# A two-helix minibinder on a winged helix domain

A lone tryptophan sits in the target's last helix, with leucine and phenylalanine side chains nearby. This hydrophobic patch belongs to a winged helix DNA-binding domain-containing protein from unclassified Candidatus Micrarchaeota, and the sequence may cover just one domain. Every structure here is modelled, and each gain, loss or tie is a computed estimate, not a measurement.

Target: MTDFLEVVEGSHTLNPKIFSLARLELLGVLVALGGDGATFTDFKVLDLSDGALHSNLKALKEMGYVNEDKVELNKKELTRYKVTRSGAEEFFRAKEWLKKFVEVF

Starting binder, 84 residues: MKFYENLSKEEREYVKRKSKKLYKKFKEWSKELEKHIPQLKKFYKKAKEAGNKEMAKKIKKILDFLLELYDIVKKAIEKLKKIL

Modelled complex:
């Protein structure tokens, strides 16, 4: 009986700092790629500026939703980004909220 | 829509206010996704034509995710139009 109000109020349960297209795209891409993760170059397929990528990845790292390690490719050390458990959980919470939104409305 | 009409006047006004904000946000998201998705389809096609199987797999996973997100966002926009 509270479906409409619950969905509209659903931002209570979502982190507003990740409820933007860019951050959801970055988290979703990392979830989709799984344990392989992504390098900065991999994210360039999203057509975001380099500055937008750096800023949003930094923010997601600061929130504990993304971490990084080093990988070697062609004798070159690159940064690889991976979603953390909490990052994946927050992404799925947002995705499920969107699905419920469509179902209720 | 029956359920929406059972809300009090104040509840309906609140839902409408929040729905207008979400509608604007989802419209912006759909416009950006409409730019991103065709570019990914081109990258996917080019990776396949070059025989780069690993890159093609990676792009396909990203593309499938963006297509799912776009579908959800477009459906949300259509639902919101009905109450605004």
């Amino acid at each position: 009986m509270t479906d409409f109000l619950e969905v509209v109020e659903g931002s209570h349960t979502l982190n507003p700092k990740i409820f933007s297209l860019a951050r959801l795209e970055l988290l979703g891409v990392l979830v989709a790629l799984g344990g392989d993760g992504a390098t900065f170059t991999d994210f360039k397929v999203l057509d975001l500026s380099d500055g937008a990528l750096h800023s949003n990845l930094k923010a997601l790292k600061e929130m504990g939703y993304v971490n990084e390690d080093k990988v070697e490719l062609n004798k070159k050390e690159l940064t690889r980004y991976k979603v953390t458990r909490s990052g994946a959980e927050e992404f799925f919470r947002a995705k499920e909220w969107l699905k419920k939104f469509v179902e209720v409305f | 829509m029956k359920f929406y009409e059972n809300l009090s006047k104040e509840e309906r006004e609140y839902v409408k206010r929040k729905s207008k904000k979400l509608y604007k946000k989802f419209k912006e998201w759909s416009k950006e996704l409409e730019k991103h998705i065709p570019q990914l389809k081109k990258f996917y096609k080019k990776a396949k034509e070059a025989g780069n199987k690993e890159m093609a797999k990676k792009i396909k996973k990203i593309l499938d995710f963006l297509l799912e997100l776009y579908d959800i966002v477009k459906k949300a926009i259509e639902k919101l139009k009905k109450i605004l």

The binder's two helices lie across the target. Each round mutates the incumbent, the best design so far, and compares the result with it. Mutations always refer to the binder.

## The helix ends and the rim

Q: Round 1 combines E11W in the first helix with A76V in the second. What happens?

A: The variant scores level with the incumbent, and neither mutation is kept. Binder E11 rests against target L5, which the tryptophan only grazes. V76 meets target F101 just as alanine does, so neither larger side chain finds a new partner.

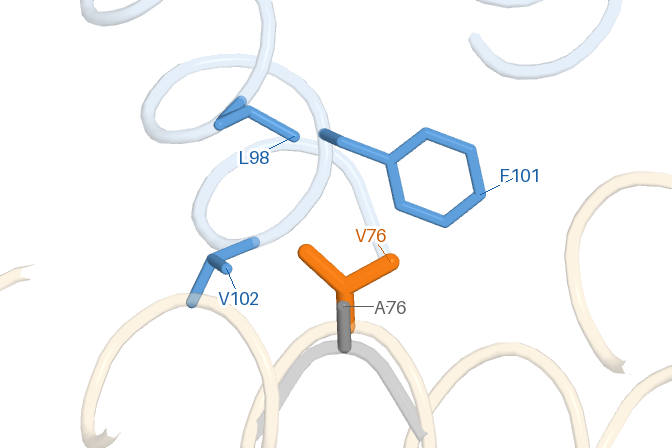
A76V beside target L98, F101 and V102, with the old side chain gray, the new one orange and target residues blue. The close-ups each come from a single predicted structure, whose polar contacts are dashed; only those that persist from model to model count as bonds in the text.

Q: What does K25Q, in the first helix, do in round 2?

A: Predicted binding is about the same, and the incumbent stays. Glutamine keeps lysine's contact with target F19 and adds a hydrogen bond to its backbone. Binder H36 meanwhile loses its hold on target L46, which may offset that gain.

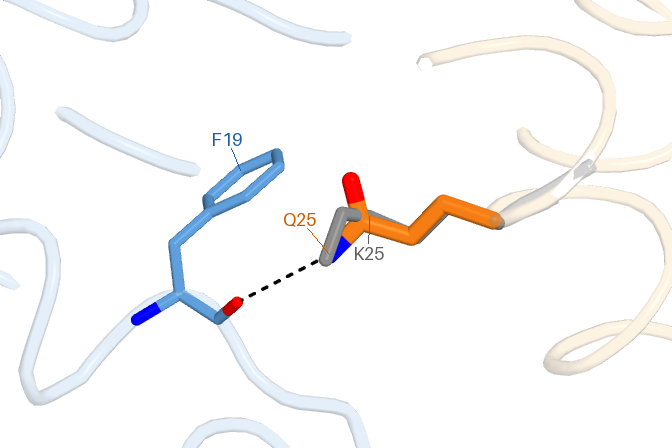
K25Q beside target F19.

Q: Round 3 removes a hydroxyl from the binder's opening loop with Y4F. How does it fare?

A: It ties by the score and is set aside. The tyrosine lies against target F4, whereas the phenylalanine finds no lasting partner. That ring contact seems to contribute little here.

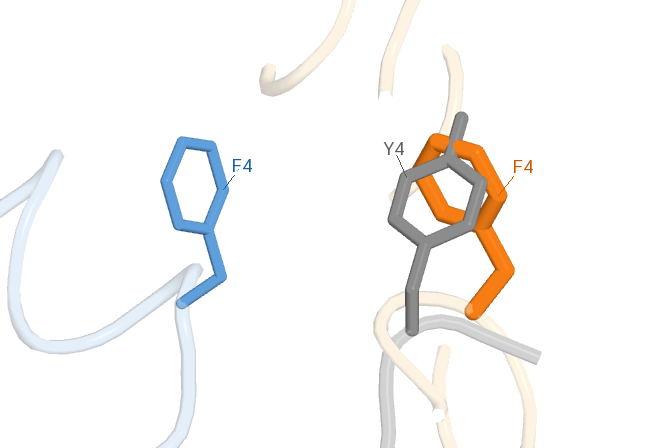
Y4F beside target F4.

## Target V45, target F19 and the second helix

Q: Round 4 tries L40F, late in the first helix. What is the result?

A: The variant is a poorer predicted binder and is dropped. Leucine touches target V45, but the ring lies against target L46 and L48 instead. Binder K58 also loses its salt bridge to target D42, and binder K61 parts from target L33. The added bulk may shift the neighbouring helix.

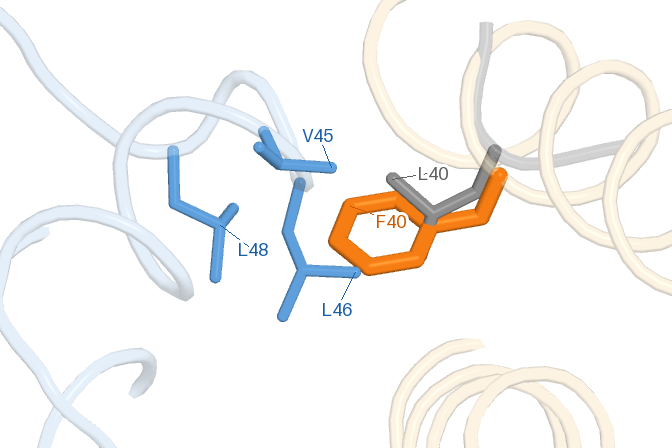
L40F with target V45, L46 and L48.

Q: Round 5 returns to position 25 with K25L. What follows?

A: The score hardly moves, so lysine stays. Leucine leans on target F19 as lysine and glutamine do. This position apparently accepts charged, polar or nonpolar side chains that can reach the ring.

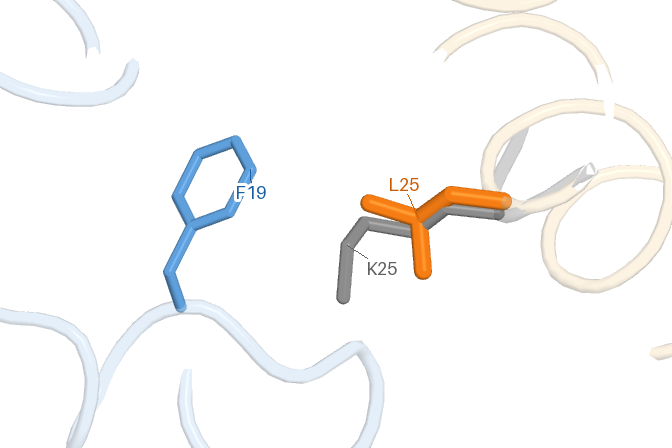
K25L beside target F19.

Q: In round 6, L40D puts a short acidic residue in the first helix. How does it compare?

A: It is predicted to boost binding and becomes the incumbent. D40 still touches target V45, and their backbones now share a hydrogen bond. Binder Q39 gains a bond to the backbone of target K44, and binder H36 settles against target E25. A smaller side chain plausibly lets the main chains approach, which would also fit the phenylalanine result.

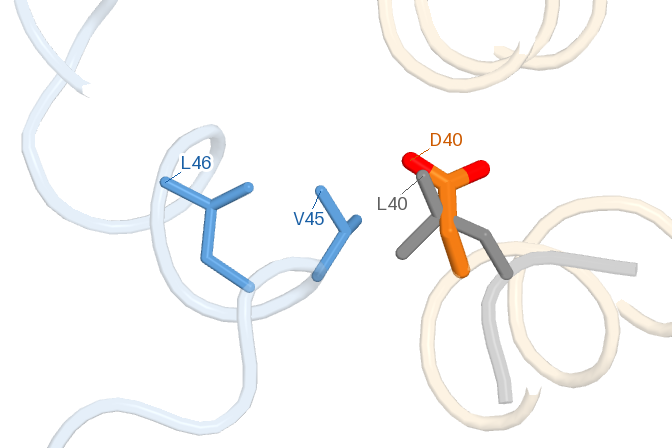
L40D with target V45 and L46.

Q: Round 7 makes L66M, midway along the second helix. What changes?

A: The variant scores below the incumbent and is discarded. Leucine contacts target E25 and L46, while methionine retains only L46. Binder H36 also loses its packing against target E25 and D47. Branched leucine may fill this space better than a slender, flexible chain.

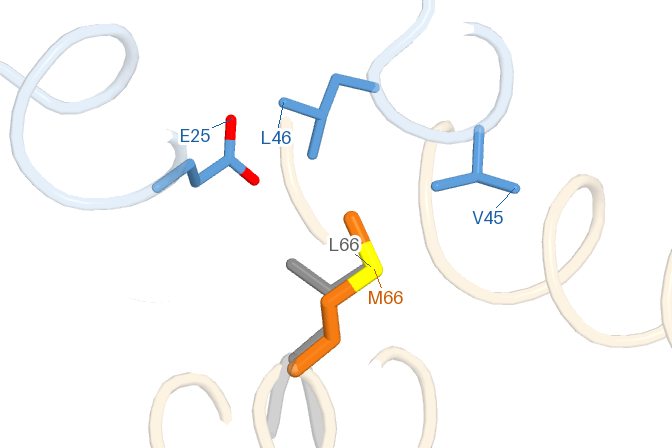
L66M with target E25, V45 and L46.

Q: What about I72L, further along that helix, in round 8?

A: The two designs are comparable by the score, and isoleucine stays. Both isomers lie against target L98 and K99. This hydrophobic spot seems indifferent to where the side chain branches.

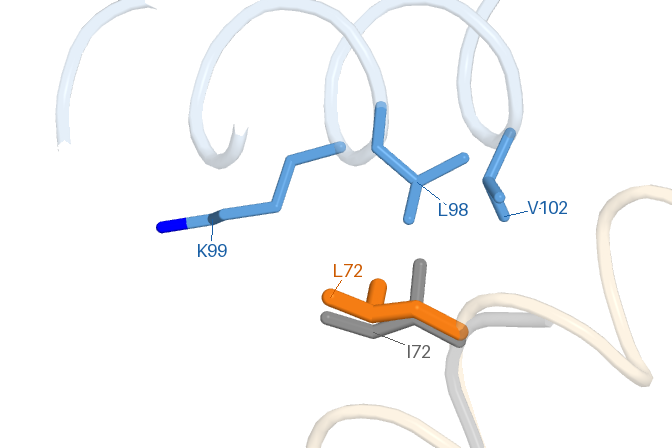
I72L with target L98, K99 and V102.

Q: Round 9 brings a charge into the second helix with I62K. What is the effect?

A: It is predicted to diminish binding and is not kept. Isoleucine sits among target V29, L33 and V45. Lysine keeps V29 and L33 and bonds to the backbone of target D42, but gives up V45. One hydrogen bond probably cannot repay the cost of placing a charge among nonpolar groups.

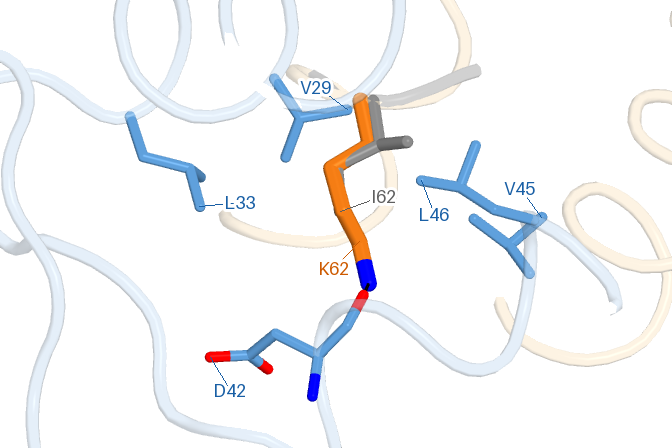
I62K with target V29, L33, D42, V45 and L46.

Q: Round 10 pairs Y14L in the first helix with I62L in the second. How does the pair do?

A: It scores far below the incumbent, and both mutations are dropped. Binder Y14 touches target L5 and hydrogen-bonds to target E9, whereas leucine only brushes E9. L62 trades target L33 for L46, and binder H36 loses its packing against target E25, L46 and D47. Either mutation, or their combination, could be responsible.

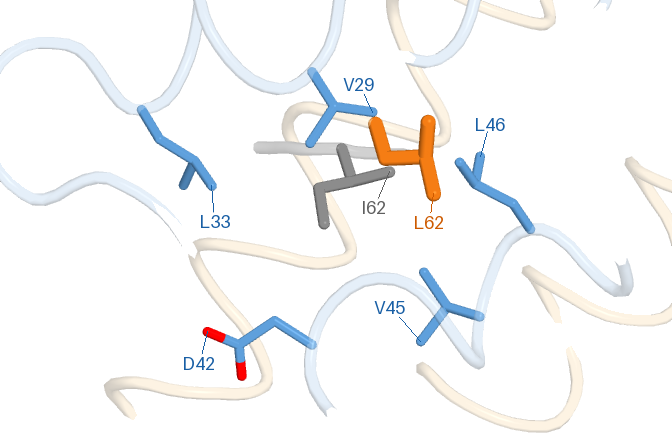
I62L with target V29, L33, D42, V45 and L46.

## The outer contacts and the target L21 patch

Q: Round 11 trims position 14 with Y14A alone. What happens?

A: Predicted binding is essentially unchanged, and tyrosine stays. Alanine loses the contacts with target L5 and E9, hydrogen bond included, so these look dispensable. That points toward I62L as the trouble in round 10, although Y14L is never tested alone.

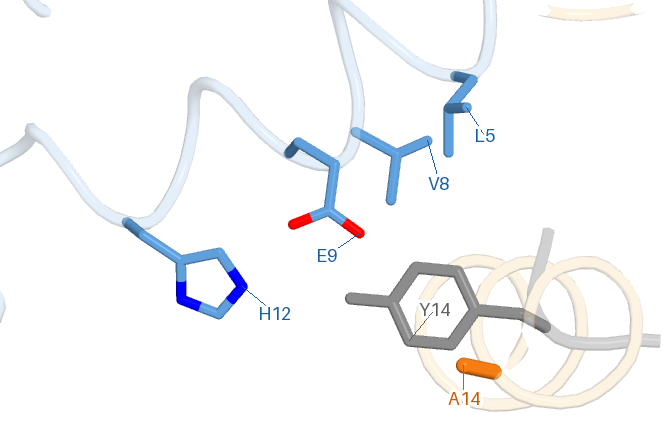
Y14A with target L5, V8, E9 and H12.

Q: Round 12 combines Y4W in the opening loop with L80A near the binder's far end. What is the outcome?

A: The variant is a better predicted binder, and both mutations enter the incumbent. W4 keeps the contact with target F4, while A80 retains target F101 but releases F105. Binder I83 now reaches target F4, and binder Y14 reaches target V8. A larger ring beside a trimmed helix may let this end settle more closely, but neither mutation can be credited alone.

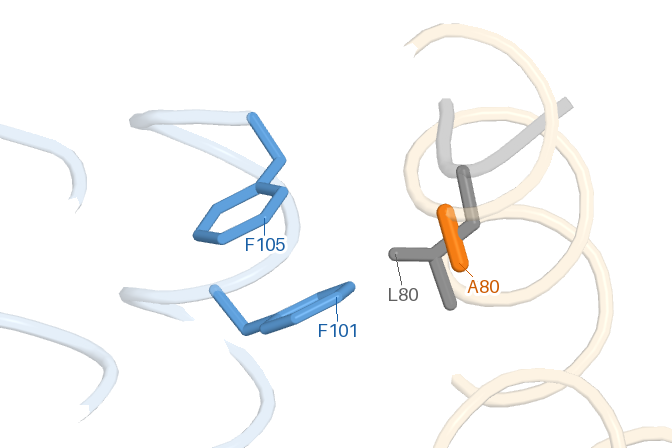
L80A with target F101 and F105.

Q: Round 13 changes the middle of the first helix with W29Y and E32A. How does it compare?

A: It is inferior by the score and is dropped. Binder W29 spans target F19, S20, L21, L24 and L98. Tyrosine bonds to the F19 backbone and keeps S20 and L21, but misses L24 and L98. A32 scarcely reaches target L21, which glutamate lies against. Reduced hydrophobic coverage is a likely cause, though the mutations are not separated.

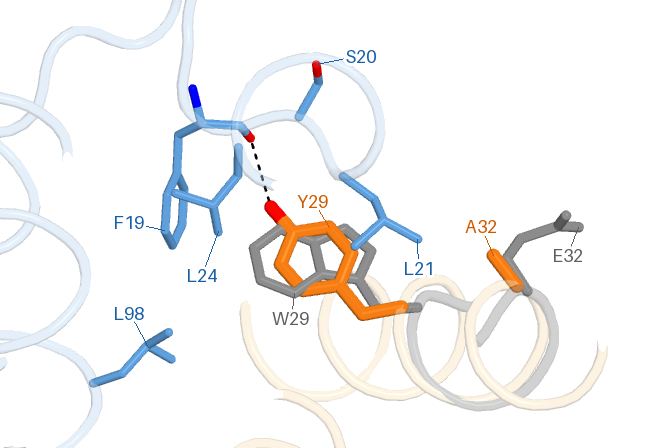
W29Y and E32A with target F19, S20, L21, L24 and L98.

Q: Round 14 retries K25Q, now with I83V at the end of the second helix. What results?

A: The variant scores on a par with the incumbent, which stays. Q25 again bonds to the backbone of target F19. The shorter V83 keeps target F105 but loses F4, suggesting that this contact alone does not explain round 12.

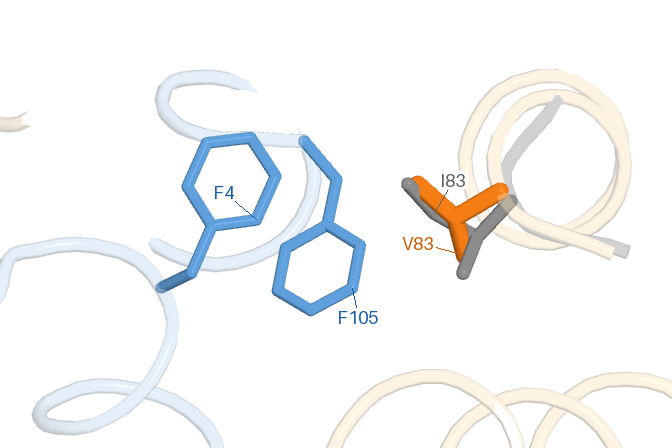
I83V with target F4 and F105.

## The flanks of both helices

Q: Round 15 shortens two first-helix neighbours with Q39N and D40A. What is the effect?

A: Predicted binding holds steady, and neither is adopted. N39 keeps glutamine's bond to the backbone of target K44 and adds one to that of V45. A40 loses side-chain contact with target V45 but preserves the main-chain bond, while binder I59 gains contact with V45. Aspartate's charge therefore seems unnecessary.

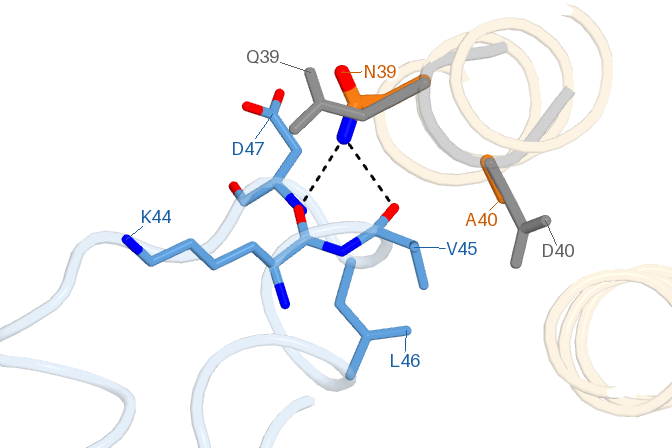
Q39N and D40A with target K44, V45, L46 and D47.

Q: Round 16 makes L22K in the first helix and K82N in the second. How do they fare?

A: The score shows no real difference, and the incumbent stands. Binder L22 touches target W97 and F101, while lysine keeps only W97, presumably through its hydrocarbon stem. Position 82 stays clear of the target with either residue.

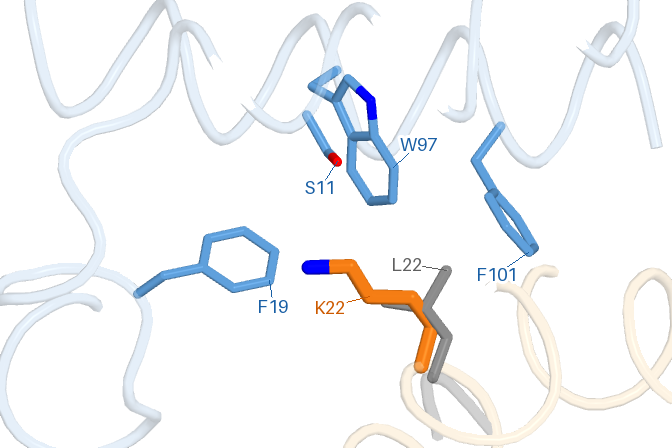
L22K with target S11, F19, W97 and F101.

Q: In round 17, what do E54Y and K79G do in the second helix?

A: They leave predicted binding about where it is and are not carried forward. Neither residue at position 54 engages the target. Binder K79 lies along target V102 and F105 and bonds to the F105 backbone, whereas glycine just skims F105. These contacts at the target's tail appear expendable.

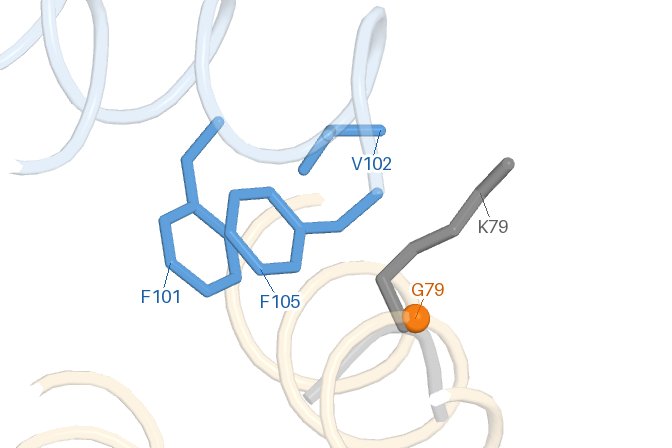
K79G with target F101, V102 and F105.

Q: Round 18 adds two aromatics, L7Y in the opening loop and K58W in the second helix. What happens?

A: The variant is a much poorer predicted binder and is discarded. Y7 keeps leucine's contact with target L5 and adds hydrogen bonds to target D3 and the backbones of F4 and L5. W58 keeps target L33 and D42 and reaches V29 and V45, but cannot form lysine's salt bridge to D42. Binder W4, V15 and F26 lose target F4, F105 and W97, respectively. The lost charge pair or crowding by either ring may outweigh the new contacts.

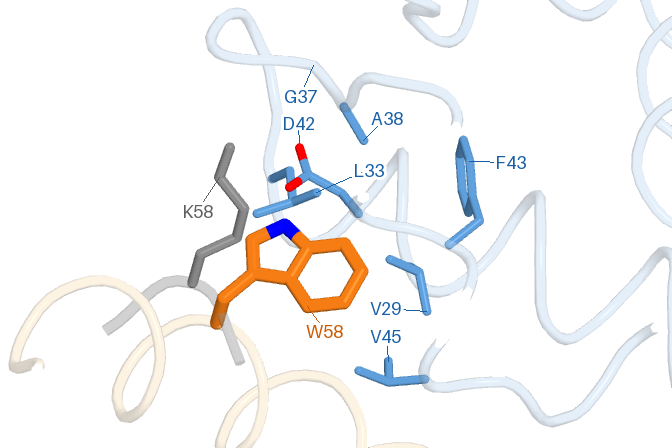
K58W with target V29, L33, G37, A38, D42, F43 and V45.

Q: Round 19 combines D40A in the first helix with K57R in the second. How does it compare?

A: It scores about even, so the incumbent remains. A40 again holds the main-chain bond to target V45. R57 forms a salt bridge to target D36 where lysine has no partner, yet the pair brings no net gain.

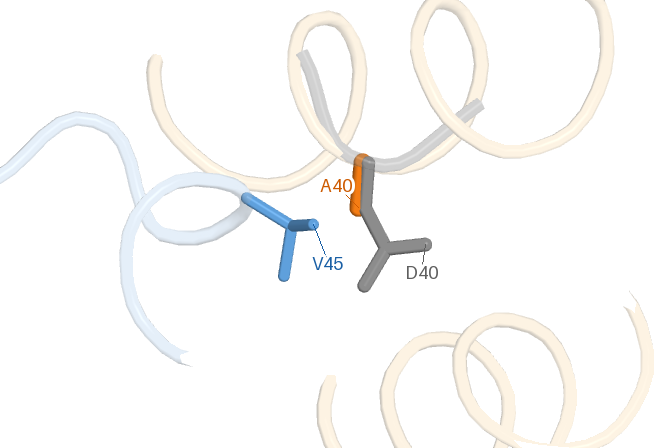
D40A beside target V45.

## The whole interface

The best design is the round 12 variant, carrying Y4W, L40D and L80A. It scores above the starting binder, and its interface is predicted with confidence.

Final binder: MKFWENLSKEEREYVKRKSKKLYKKFKEWSKELEKHIPQDKKFYKKAKEAGNKEMAKKIKKILDFLLELYDIVKKAIEKAKKIL

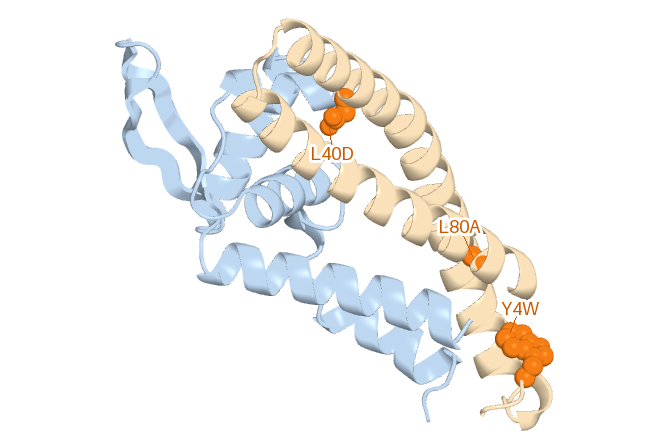
The final complex, with the target pale blue, the binder pale orange and side chains that differ from the start as orange spheres.

The predictions favor a broad hydrophobic face. Binder W29 offers a wide ring to the patch around target L21, L24 and L98, and isoleucine at 62 and leucine at 66 suit the surface from target E25 to L46. Binder F26 covers target W97, L98 and F101, and F65 covers target G28, V29 and F91, though neither is varied.

Beside target V45, the predictions favor a small residue at binder position 40, aspartate or apparently alanine, that permits a backbone hydrogen bond. Nearby, binder H36 packs against target E25 and K58 pairs with target D42; one or the other is lost in most of the poorer variants. Tryptophan at 4 and alanine at 80 are favored as a pair, while positions 25 and 72 accept the substitutions tried and 14 tolerates alanine.

The models argue against phenylalanine at 40, lysine at 62 and methionine at 66, and against the pairs Y14L with I62L, W29Y with E32A, and L7Y with K58W. Extra hydrogen bonds or salt bridges do not reliably raise predicted binding, especially when existing packing is given up to make them.